Editing a minibinder against an archaeal HTH arsR-type domain-containing protein

The target is an HTH arsR-type domain-containing protein from Archaea.

Target sequence: MADIDLALRLLQNKVRRQILERLVREPHYPMQLADLIGVSQQAIKKHLKELENGNFVAKLKVPSEKGGPPRTIYTVQEAISIRIDLGPDLFNCNKRKLPSVGQ

Starting binder: DEGNRLLLLEVIINVEGEELPFVFFVRKKRLKKVVREIIRRAMSLLPGSPVLVEITRTKNGKSFTKTIRIDQ

Co-folded model of the target and the binder:
Amino acid sequence: MADIDLALRLLQNKVRRQILERLVREPHYPMQLADLIGVSQQAIKKHLKELENGNFVAKLKVPSEKGGPPRTIYTVQEAISIRIDLGPDLFNCNKRKLPSVGQ
Amino acid sequence: DEGNRLLLLEVIINVEGEELPFVFFVRKKRLKKVVREIIRRAMSLLPGSPVLVEITRTKNGKSFTKTIRIDQ
């Protein structure tokens, strides 16, 4: 019951939905999410904290290139992503170029 | 109560190059039924079209992907 209420609250915010959409596909640093979504990095970190407190995302430490403190990257805790592609020519064209008329 | 645990489910439906992403929370015990229904409804968007389904599971930082072709 509490998990359902929390999940519904988390999905009401558009930015949090956008964060989750990105994270189910691959891990991201907060700055990458800020750039992709078009909000401040501070807002992203606030949303990530809420998602982490709900156990929907997790932090990982990645070594810094400059030898400073490890950077924090975020991933989903557990997720399933399903991609469904449809099209009459989904595999028909081998991307073969046809000769141009007049060129 | 593992079956009642909420799982994050992303669905991307790509119809002839136009992607429509959706994110849901679903109970693990209902996952198979929900996935089957989503695929069935997506297939009805272009009847007779070939369908490619790619399923990626991510857990504890590890992912693996399975691909299924469906002829209508």

All structures and outcomes here are computed predictions, with no experiments behind them.

Trial 1 makes the edit L7I in the binder's first strand, where Leu7 rests against the target's Glu78. Predicted binding is about the same, and the starting design remains the baseline. Ile7 reaches the target's Ala79 as well as Glu78, but the extra contact seems to add little.

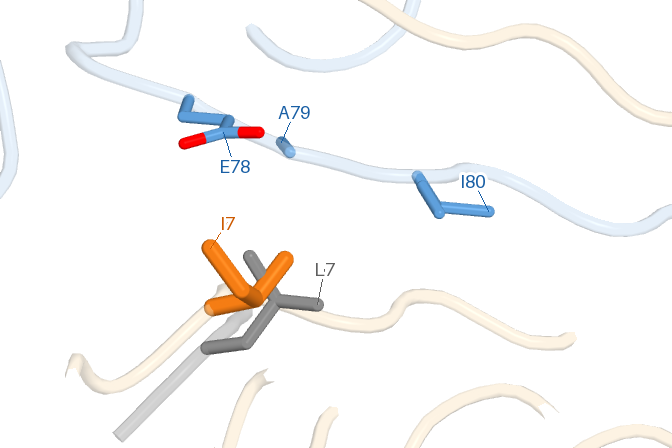
L7I, with the old side chain in gray, the new one in orange, and target residues Glu78, Ala79 and Ile80 in blue. Each close-up shows one of several predicted models, with close polar atoms joined by dashes; only those that persist from model to model count as bonds in the text.

Trial 2 combines V23M and F24W in the second strand. Val23 touches the target's Glu21, while Phe24 has no consistent partner there. The pair is predicted to strengthen binding and enters the baseline. Met23 extends to target residues Leu11, Leu20 and Glu21, and Trp24 grazes Leu11, although the first strand loses some packing. The larger side chains may cover these leucines better, but their contributions cannot be separated.

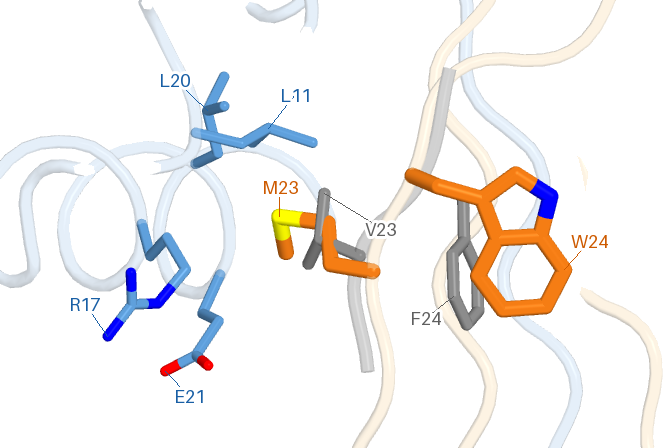
V23M and F24W beside target residues Leu11, Arg17, Leu20 and Glu21.

Trial 3 is T58I in the third strand, where Thr58 touches the target's Val76 and shares a backbone hydrogen bond with its Ala79. The result is expected to be a stronger binder and becomes the baseline. Ile58 keeps both interactions and also packs against Ala79. Trading a hydroxyl for a larger hydrocarbon branch probably suits this nonpolar patch.

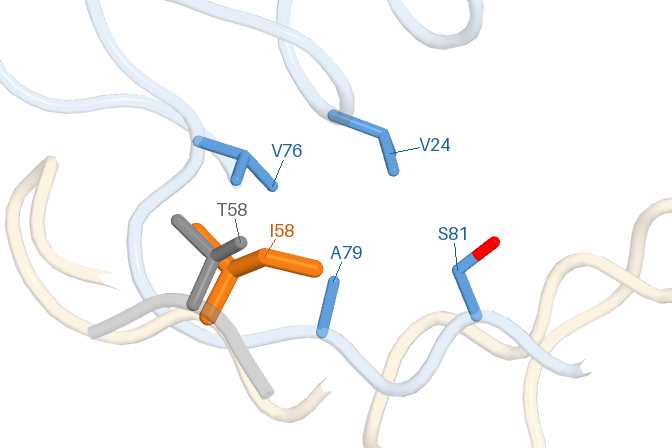
T58I among target residues Val24, Val76, Ala79 and Ser81.

Trial 4 pairs L7N with I13W in the first strand. Leu7 touches the target's Glu78, and Ile13 only brushes its Ile84 and Leu86. The edits are predicted to weaken binding and are dropped. Asn7 adds a hydrogen bond to the target's Ala79 backbone and Trp13 packs against Ile84 and Leu86, but binder residues Arg5, Ser49 and Pro50 lose contacts. Those losses may outweigh the local gains.

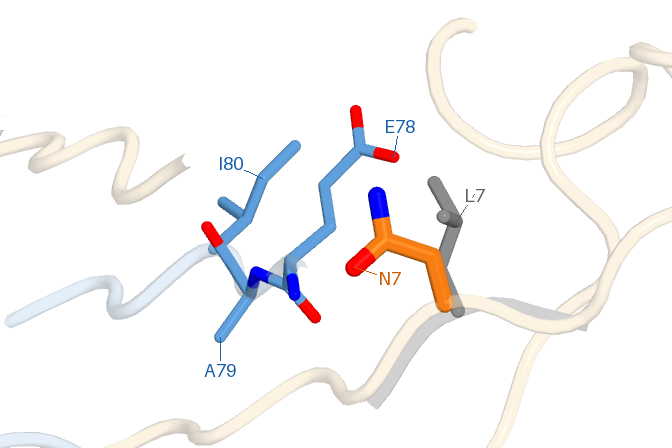
L7N near target residues Glu78, Ala79 and Ile80.

Trial 5 makes V53T in the third strand, where Val53 lies against the target's Ile84. Expected binding hardly moves, so the baseline stands. Thr53 only skims target residues Ile82, Arg83 and Ile84; its valine-like shape may make the added polarity tolerable.

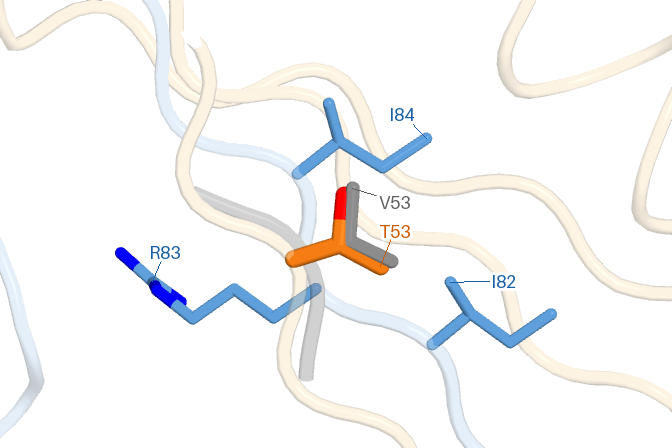
V53T with target residues Ile82, Arg83 and Ile84.

Trial 6 brings F25K and I70N. Second-strand Phe25 sits against the target's Ala7, Leu11 and Phe56, while fourth-strand Ile70 makes no lasting target contact. This is expected to be a much weaker binder and is discarded. Lys25 retains only Phe56, Asn70 grazes the target's Phe91, and binder Leu6 loses target Ile4. A charge on a hydrophobic patch is a plausible cause, though I70N may contribute.

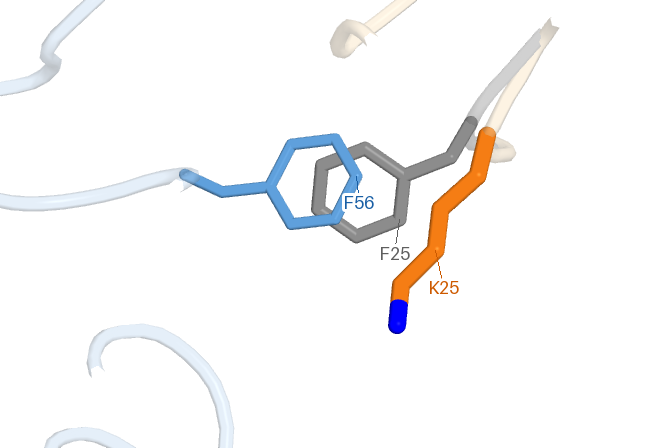
F25K beside the target's Phe56, with the old binder overlaid on the new pose.

Trial 7 combines E10T and I58T. First-strand Glu10 forms a salt bridge with the target's Arg25 and hydrogen bonds with its Ile80, Ser81 and Ile82; Ile58 touches its Val76 and Ala79. Binding is predicted to weaken, and neither edit is kept. Thr10 preserves the hydrogen bonds and meets target Val24 but loses the salt bridge, while Thr58 stops packing against Ala79. Reversing trial 3 likely explains at least part of the decline.

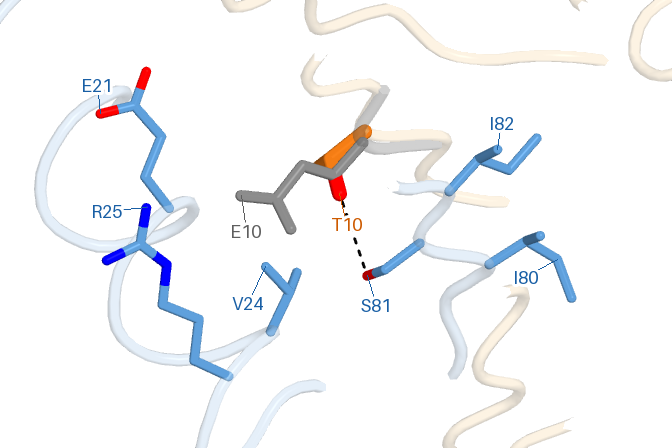
E10T with target residues including Val24, Arg25 and Ser81.

Trial 8 makes V35I in the binder's helix and T67I in its fourth strand. Val35 touches the target's Ile82, and Thr67 has no regular target partner. Together they are predicted to strengthen binding, and both are carried forward. Ile35 stays on Ile82, and Ile67 reaches the target's Val101. Extra nonpolar surface at either position could account for the gain.

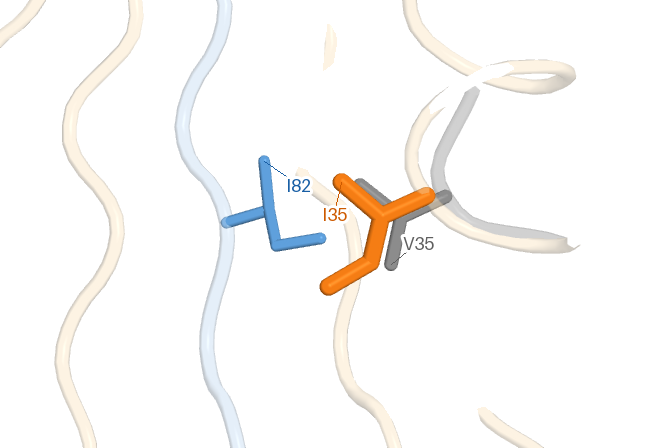
V35I against the target's Ile82.

Trial 9 places L6P and I12T in the first strand. Leu6 touches the target's Asp3 and Ile4, and the Ile12 backbone bonds to its Ile82 and Ile84. A weaker binder is expected, so the baseline holds. Pro6 contacts target residues Ala2, Ile4, Ala7 and Phe56, and Thr12 keeps the backbone bonds, but binder Arg27 loses its salt bridge to Asp3. Proline may distort the strand, though its effect is not isolated.

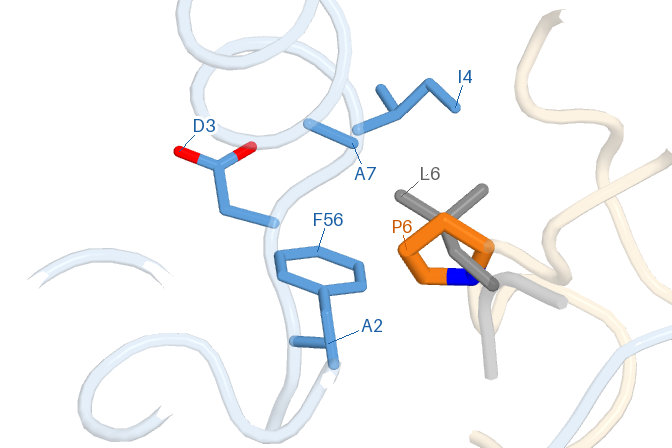
L6P among target residues Ala2, Asp3, Ile4, Ala7 and Phe56.

Trial 10 joins F25L and I58D. Phe25 covers the target's Ala7, Leu11 and Phe56, and Ile58 its Val76 and Ala79. The combination is predicted to weaken binding sharply and is set aside. Leu25 keeps the same partners, whereas Asp58 holds only the backbone bond to Ala79. A carboxylate on that nonpolar surface is the likelier problem, although losing the aromatic ring may also matter.

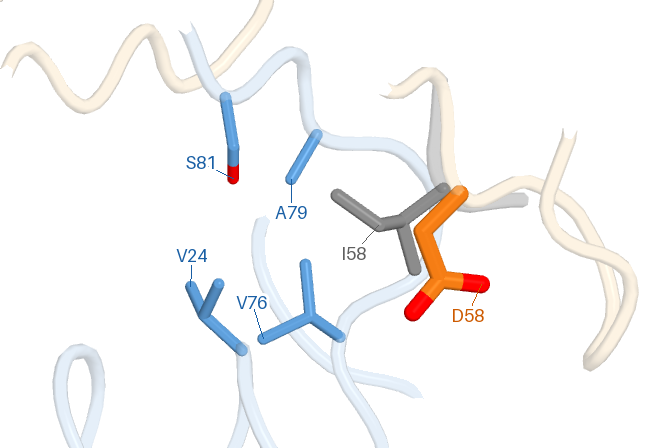
I58D with target residues Val24, Val76, Ala79 and Ser81.

Trial 11 makes the neighboring edits I58M and K59Y. Ile58 lies on the target's Val76 and Ala79, and Lys59 on its Glu78. The variant is expected to be a weaker binder and is not retained. Met58 exchanges Val76 for target Val24, and Tyr59 still touches Glu78. Either a poorer fit of unbranched methionine or the loss of positive charge near Glu78 could be responsible.

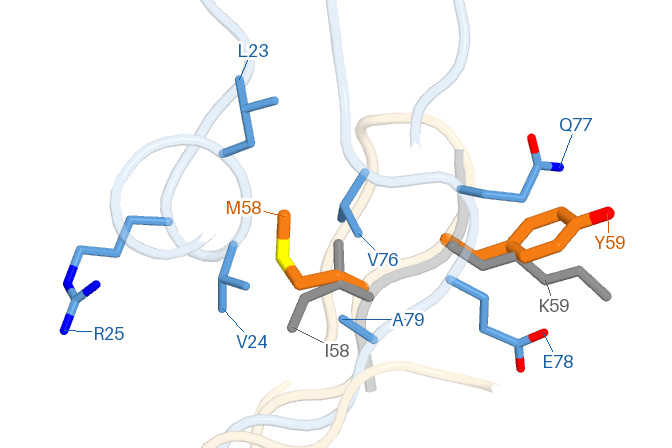
I58M and K59Y with target residues including Val24, Val76, Glu78 and Ala79.

Trial 12 pairs L7I with R57H. Leu7 touches the target's Glu78 and Ile80, while third-strand Arg57 forms a salt bridge with Glu78 and leans on Ile80. The edits are predicted to strengthen binding and join the baseline. Ile7 contacts target Glu78 and Ala79, and His57 keeps Ile80 without the salt bridge. L7I alone made little difference on an earlier baseline, which points to R57H or the combination, but the contacts do not explain the gain.

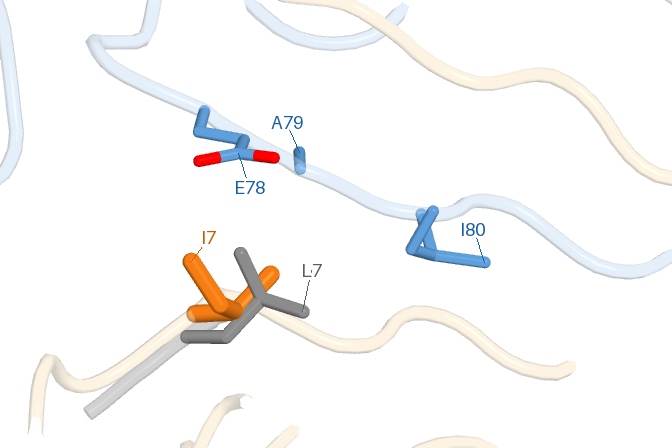
L7I beside target residues Glu78, Ala79 and Ile80.

Trial 13 applies F25L and I58D to this baseline, with Phe25 still on the target's Ala7, Leu11 and Phe56 and Ile58 on its Val76 and Ala79. A far weaker binder is again expected, and both edits are dropped. Leu25 holds its partners, Asp58 loses its packing, and binder Glu10 loses its bonds to target Arg25 and Ser81. The explanation proposed in trial 10 fits here too.

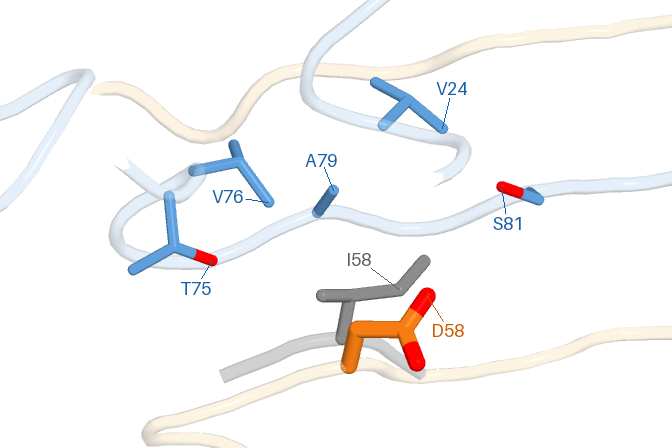
I58D near target residues Val24, Thr75, Val76, Ala79 and Ser81.

Trial 14 is R69M in the fourth strand, where Arg69 touches the target's Phe91. Predicted binding is essentially unchanged, and the baseline keeps arginine. Met69 makes no persistent target contact, suggesting that this interaction contributes little.

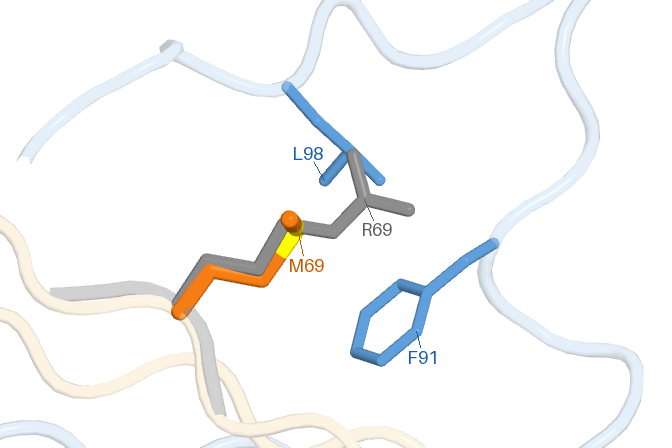
R69M with target residues Phe91 and Leu98.

Trial 15 makes T56S in the third strand, where Thr56 pairs through its backbone with the target's Ser81. The edit is predicted to be roughly neutral and is not adopted. Ser56 keeps that bond, so threonine's methyl group appears dispensable.

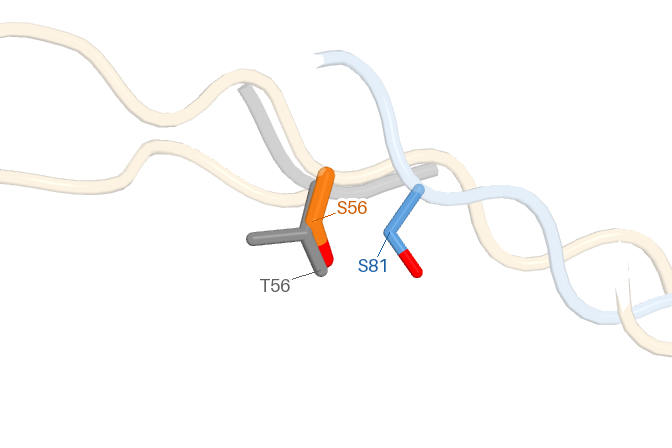
T56S opposite the target's Ser81.

Trial 16 combines V53Q with the loop edit G61V. Val53 rests on the target's Ile84, and Gly61 just brushes its Thr75. Binding is predicted to weaken greatly, leaving the baseline in place. Neither new residue keeps in touch with the target, and the binder shifts, losing interactions with target Leu86, Gly87 and Pro88. Glutamine may be too long for a site that accepts valine and threonine, or the loop may need glycine's flexibility.

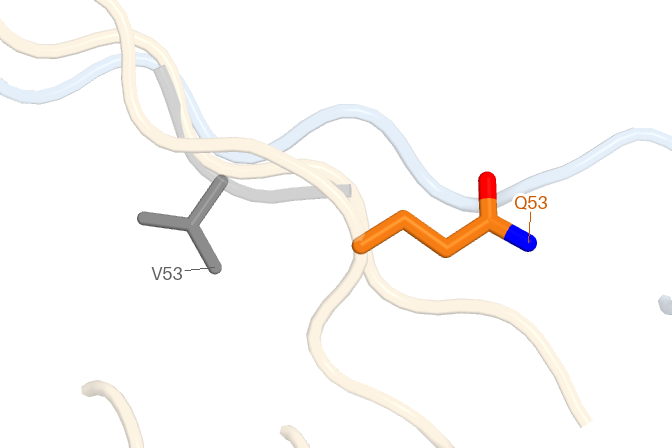
V53Q with the old binder overlaid on the new pose and no target residue near enough to draw.

The best design is the baseline from trial 12, carrying L7I, V23M, F24W, V35I, R57H, T58I and T67I. It is expected to be a much stronger binder than the starting design, and its interface is modelled with confidence.

Final binder: DEGNRLILLEVIINVEGEELPFMWFVRKKRLKKVIREIIRRAMSLLPGSPVLVEITHIKNGKSFTKIIRIDQ

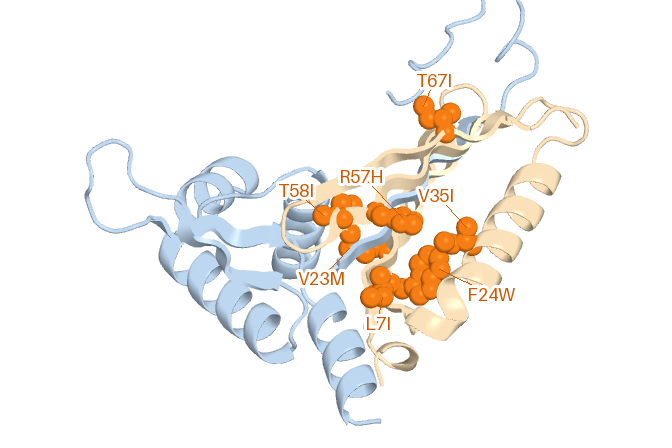
The final complex, with the target in pale blue, the binder in pale orange and the side chains changed from the start as orange spheres.

The predictions favor a binder whose first and third strands form backbone hydrogen bonds along both sides of the target strand from Ala79 to Leu86. Binder residues Leu9, Leu31, Ile35, Ala42, Leu46, Val51, Val53 and Ile55 cover that strand's Ile80, Ile82, Ile84 and Leu86, while binder Glu10 and Glu19 form salt bridges with target Arg25 and Arg83. The clearest preference is for a branched hydrophobic side chain at binder position 58, against target Val76 and Ala79. Favored designs also present Met23 and Phe25 to the target's helices, although the gains involving Met23 and Trp24, Ile35 and Ile67, and Ile7 and His57 are seen only in pairs. Binder positions 53 and 56 tolerate small, similar side chains, and position 69 tolerates methionine. On the evidence of paired edits, the changes to avoid are lysine at 25, aspartate or methionine at 58, proline at 6, asparagine at 7 with tryptophan at 13, and glutamine at 53 with valine at 61.